Side-chain replacements in a minibinder against a methyltransferase

The target was the methylated-DNA--protein-cysteine methyltransferase from Gammaproteobacteria.

Target sequence: MYTDYIESPLGLVEFKASDKGITQLIFCGTQSIKTANNPITDLCKQQLIEYFSGKRKQFDVPLDPKGTDFQKLVWKHLSHIPFGKTLSYLDIAKLVNRPKGSQAVGGANGRNPISIIVPCHRVVGSNGALTGYAGGIERKLWLLAHEGIAIKHSKEVDALDLNNVINTRQAKTQFLK

Starting minibinder sequence: MENLTREEIKEEAKKLAEKEGLEINIPLETPLEVLFFFKTALYILKREGNEKAYKIMKEYKKYFLLQ

This is the structural model for those sequences.
Amino acid sequence: MYTDYIESPLGLVEFKASDKGITQLIFCGTQSIKTANNPITDLCKQQLIEYFSGKRKQFDVPLDPKGTDFQKLVWKHLSHIPFGKTLSYLDIAKLVNRPKGSQAVGGANGRNPISIIVPCHRVVGSNGALTGYAGGIERKLWLLAHEGIAIKHSKEVDALDLNNVINTRQAKTQFLK
Amino acid sequence: MENLTREEIKEEAKKLAEKEGLEINIPLETPLEVLFFFKTALYILKREGNEKAYKIMKEYKKYFLLQ
């Protein structure tokens, strides 16, 4: 098992590889594991740098996620969602021939072990609702915006926008710059 | 710089990013999106070691937030 780290606009990212491919990519607060890189983690690191710098829209690093056959089928279809596009949970359910299974798709989407590269952030509710993200809603918003998708206003987004303004200056609680 | 509006600061920051060859796709319609833009621009400039552009962009962020 190999492990490496990269700083990103979203904080520290930890990723792990087997001899076959990337097994995990998560957002973390601090480095908790000693680095042990291999050619797969080196390639992953370079592709993440390119992605975060806006120079890469698709990943081709080998992947080796563990999961049930259903989870892997869902994750495979997630990987086909193009950069800058979204699908709904219902869309994915139809693609995996389970048109009544959008709740099960949501579960598999949330258990995605390889954030960013398997693009679970590109799955949204049918009305565009973000619903949730393992790395937190602010990271999901950043990923979508980074991919050119305009942030739609909602109570959650408006509250987050206000918090960012308050944290950087002393001001009134509403109608901030 | 303290005489510039938020829109003017946003346009100057966008011009700087384009001048430095930054490929940032973030829409710039809301203040949150503009803050994400600054976060991404500063990340890239720091990684590239472009200290001069980094300092200027950081000043644009500072004055954007003061408006």

All structures and binding changes here were computed, not measured, and reflect how a prediction model judged each variant's interface.

1. The replacement E23->S was predicted to be highly damaging. E23, in a binder loop, had only grazed the target's S53, G54 and K55, yet with serine the binder could not be placed reliably. Such light contact did not explain so large a loss, and the starting design remained the running best.

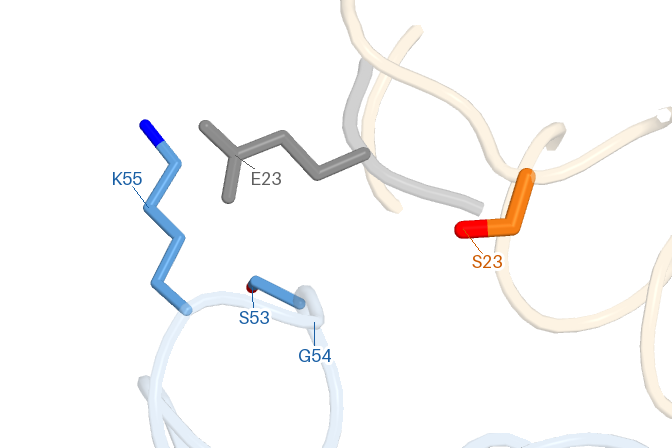
E23->S beside the target's S53, G54 and K55, with the old side chain in gray, the new one in orange and target residues in blue. The close-ups each come from a single predicted structure, whose polar contacts are dashed; only those that persist from model to model count as bonds in the text.

2. With E23->D, the variant ranked far worse than the running best, and its position on the target was uncertain. Aspartate retained the negative charge but was one carbon shorter. Charge alone was therefore insufficient, and glutamate's reach toward the target's K55 may have mattered.

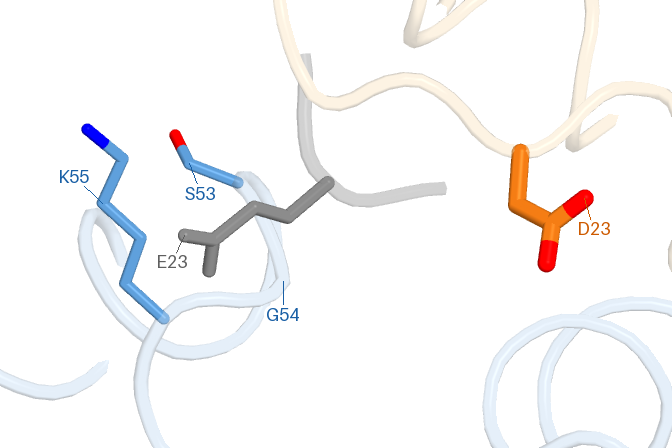
E23->D beside the target's S53, G54 and K55.

3. I26->L made the modelled interaction weaker. Leucine at this loop position touched the same target helix residues as isoleucine, A145 and H146. The binder's L32 even gained contacts with the target's L162 and V165, and its L35 with L162. These contacts did not account for the decline, which may have reflected the different shapes of the two isomers.

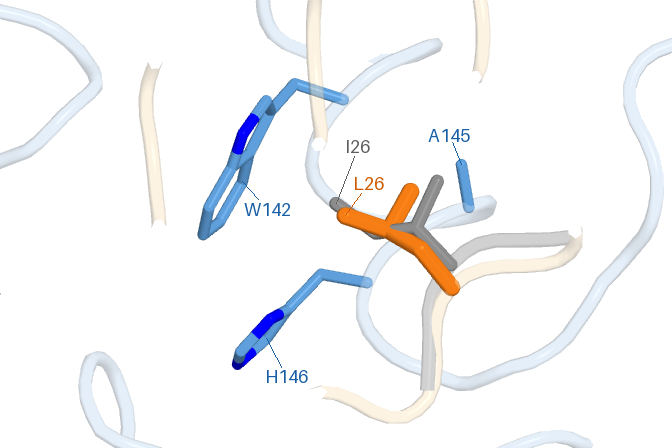
I26->L near the target's W142, A145 and H146.

4. The modelled interface deteriorated sharply with Y43->P. In the binder's second helix, Y43 had hydrogen-bonded to the backbone of the target's E7 and rested against S8, P9 and F52. The proline variant had no dependable binding position, probably because it lacked the large aromatic side chain and may also have distorted the helix.

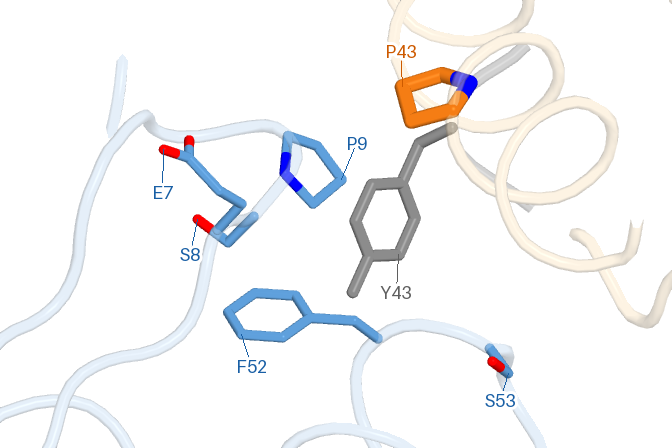
Y43->P with the target's E7, S8, P9, F52 and S53.

5. E33->K was predicted to be very harmful. E33, also in the second helix, had lain against the target's I151 and formed a hydrogen bond to its backbone. Lysine left the binder without a credible placement. Its positively charged amine cannot accept a hydrogen bond as a carboxylate can, which may have removed an anchor on this target loop.

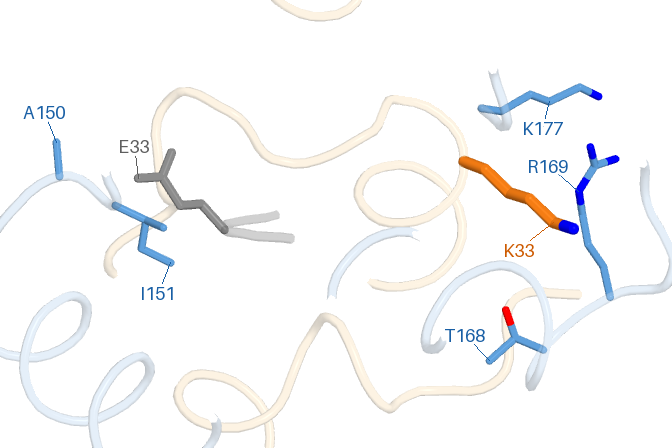
E33->K with the target's A150, I151, T168, R169 and K177.

6. L4->M improved the modelled interface. Neither leucine nor methionine, in the loop near the binder's N-terminus, made lasting contact with the target, so direct interactions did not explain the gain. This variant became the running best, and M4 was carried forward.

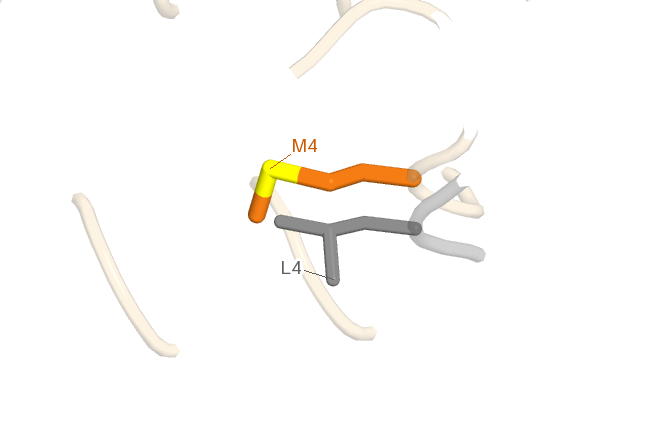
L4->M, with no target residue close enough to be drawn.

7. The F36->Y variant ranked far below the new running best. From the second helix, F36 had nestled among the target's E138, L141, W142 and I151. Tyrosine kept the last three contacts but lost E138, and the binder shifted on the target. This largely hydrophobic site probably had little room for an added polar hydroxyl.

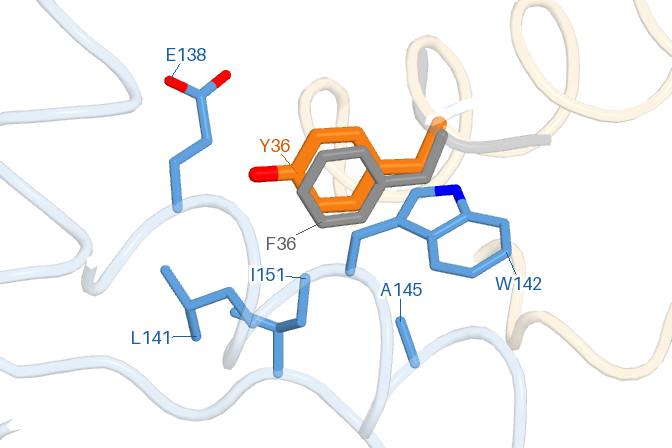
F36->Y among the target's E138, L141, W142, A145 and I151.

8. The modelled interaction became much weaker with F36->M. In place of the ring's contacts with the target's E138, L141, W142 and I151, no trustworthy arrangement emerged. Methionine is hydrophobic but slender and flexible. Together with the tyrosine result, this suggested that the site favored a flat, wholly nonpolar ring.

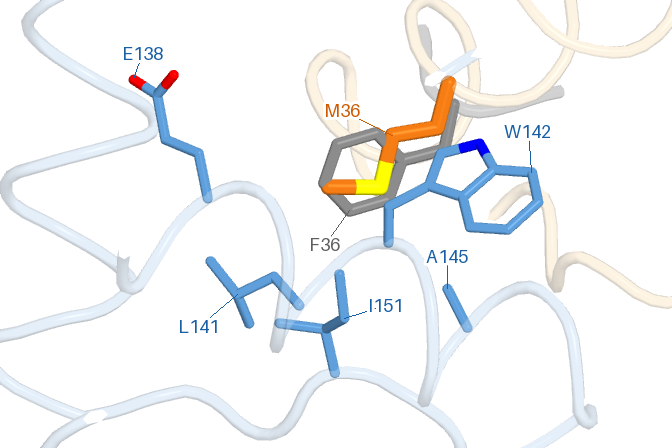
F36->M among the target's E138, L141, W142, A145 and I151.

9. I26->T was predicted to be severely damaging. The smaller, more polar threonine still touched the target's A145 but no longer H146. Elsewhere, the binder's T40 lost its hydrogen bond and packing with the target's W142, and its Y43 lost the bond to E7. Since threonine shares isoleucine's branching and leucine its hydrophobic bulk, the position seemed to need both.

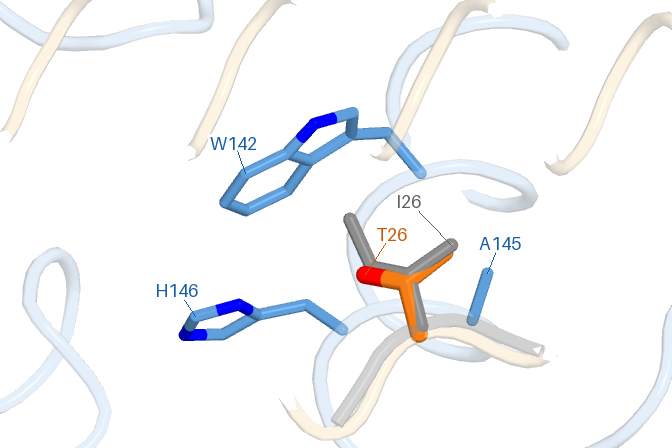
I26->T near the target's W142, A145 and H146.

10. P27->A caused the modelled interface to deteriorate. The binder's loop proline had fitted against the target's A145, G148 and A150, whereas alanine made no persistent contact. The ring probably covered this patch of small residues, and it may also have stiffened the binder loop.

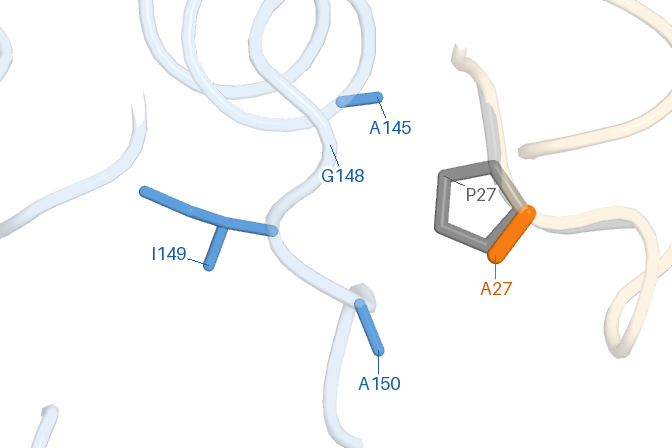
P27->A beside the target's A145, G148, I149 and A150.

11. With Y43->T, the variant ranked far worse. The binder adopted a different pose, in which threonine touched the target's D91. Tyrosine's hydrogen bond to E7 and its packing against E7, S8, P9 and F52 were gone. Threonine also has a hydroxyl, but was presumably too short to fill the original site.

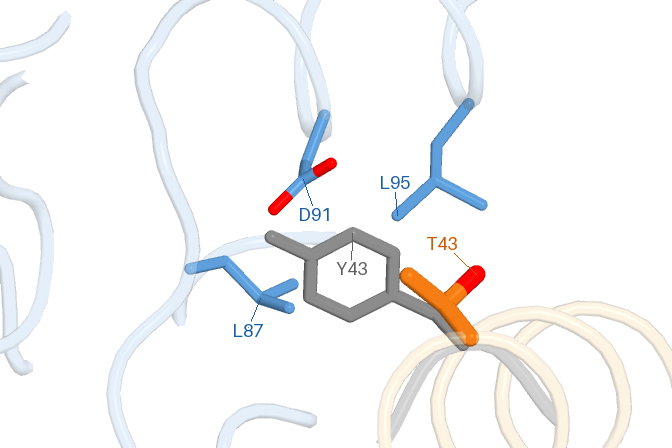
Y43->T with the target's L87, D91 and L95.

12. K39->M was predicted to be strongly harmful. In the running best, this lysine in the second helix had formed a salt bridge with the target's E138, and with methionine the binder's placement became unreliable. Losing the positive charge was a plausible cause, although the bridge was absent from the starting model, where lysine met the target's P9 instead.

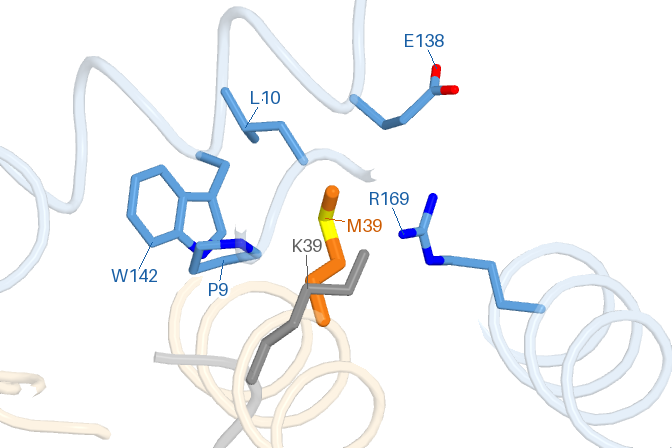
K39->M near the target's P9, L10, E138, W142 and R169.

13. Y43->W made the modelled interaction much stronger. Like tyrosine, tryptophan hydrogen-bonded to the backbone of the target's E7 and lay against E7, S8, P9 and F52, but it also reached I49. The larger ring system probably covered more hydrophobic surface while still supplying a hydrogen-bond donor. This variant, carrying M4 and W43, became the running best.

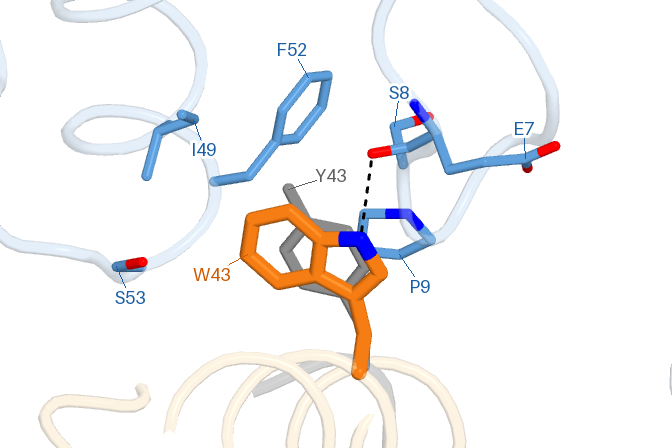
Y43->W with the target's E7, S8, P9, I49, F52 and S53.

14. E48->M was predicted to be harmless but no advance on the running best. Neither side chain at this position in the second helix engaged the target consistently. The binder's W43 picked up a contact with the target's S53, to no evident benefit, and E48 was retained.

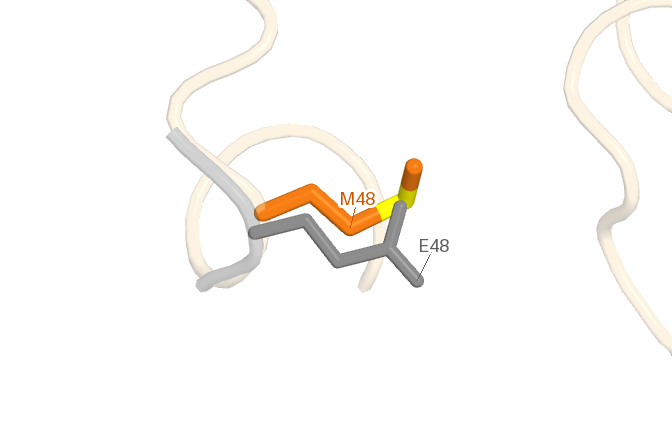
E48->M, with no target residue near enough to be shown.

15. The I56->K variant ranked about level with the running best and was not kept. In the binder's third helix, both isoleucine and lysine lacked regular contact with the target. The binder's F36 gained a contact with the target's E138, while its L32 and L35 lost theirs with L162, with little net effect.

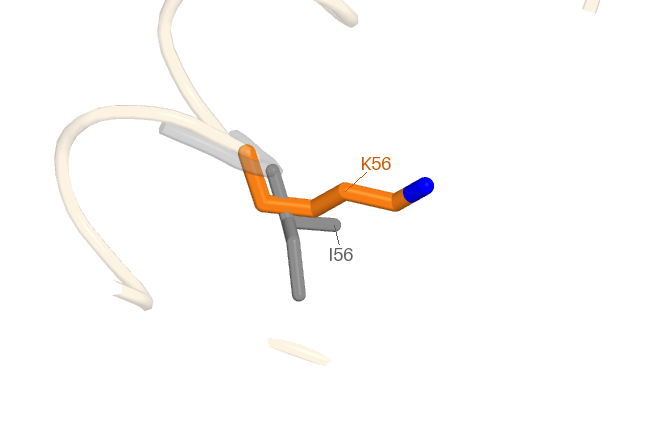
I56->K, with no target residue within drawing range.

16. L65->M left the modelled interface essentially unchanged. Near the end of the third helix, leucine had touched the target's I166, whereas methionine met L162 and N163. One nonpolar side chain apparently served as well as the other along this stretch of the target, and L65 stayed.

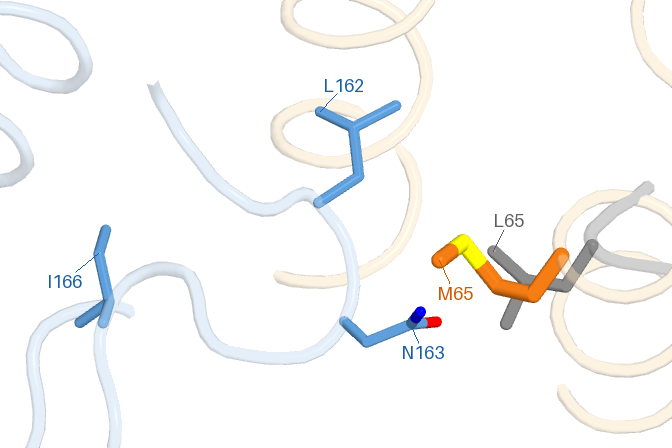
L65->M beside the target's L162, N163 and I166.

17. R47->M was predicted to be tolerated, without a clear gain. Arginine and methionine both leaned on the target's I49 from the second helix. This suggested that the contact relied on the nonpolar length of the side chain more than on its charge. The running best kept R47.

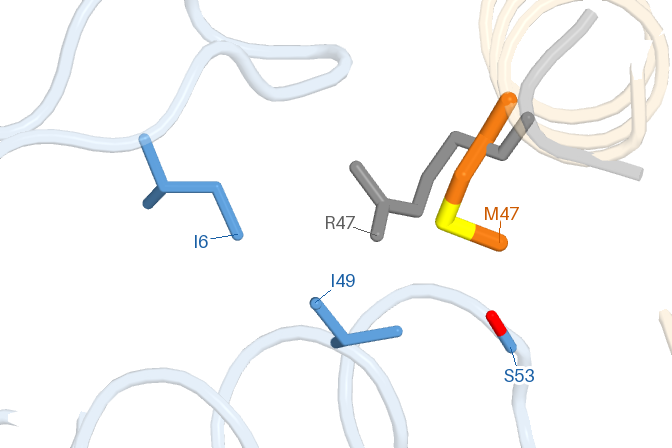
R47->M near the target's I6, I49 and S53.

The best design overall was variant 13, which carried L4->M and Y43->W and ranked far better than the start, with a confidently predicted interface.

Final minibinder sequence: MENMTREEIKEEAKKLAEKEGLEINIPLETPLEVLFFFKTALWILKREGNEKAYKIMKEYKKYFLLQ

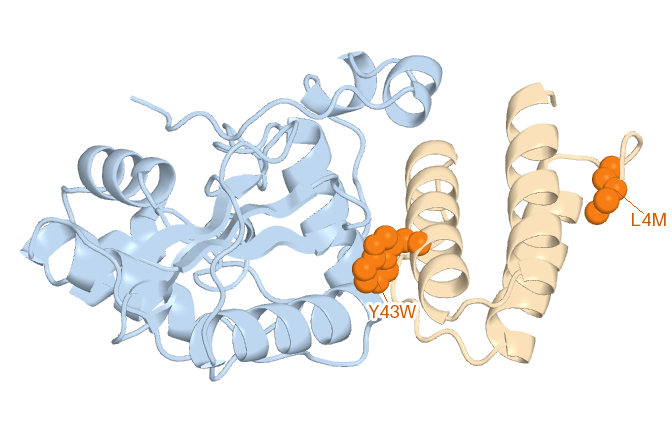
The whole final complex, with the target in pale blue, the binder in pale orange and the side chains that differ from the start as orange spheres.

Against this target, the predictions favored an interface built on the binder's second helix. Position 43 called for a large aromatic residue, preferably tryptophan, that could bond to the backbone of the target's E7 and span P9, I49 and F52. Position 36 favored phenylalanine against the target's L141, W142 and I151. Glutamate was preferred at 33, bonding to the I151 backbone, and lysine at 39, although it rested on the target's P9 in the final model without the salt bridge. The binder's T40 hydrogen-bonded to W142, while its L32, L35 and I44 added packing, but none of these four was varied.

In the adjoining binder loop, the predictions favored isoleucine at 26 and proline at 27 over the target surface around A145, and the full length of glutamate at 23. Methionine at 4 was advantageous for no visible reason, and positions 47, 48, 56 and 65 each tolerated the one replacement tried. The changes to avoid, by these predictions, were smaller side chains at 23, 27 or 43, leucine or threonine at 26, tyrosine or methionine at 36, charge reversal at 33 and loss of the lysine at 39.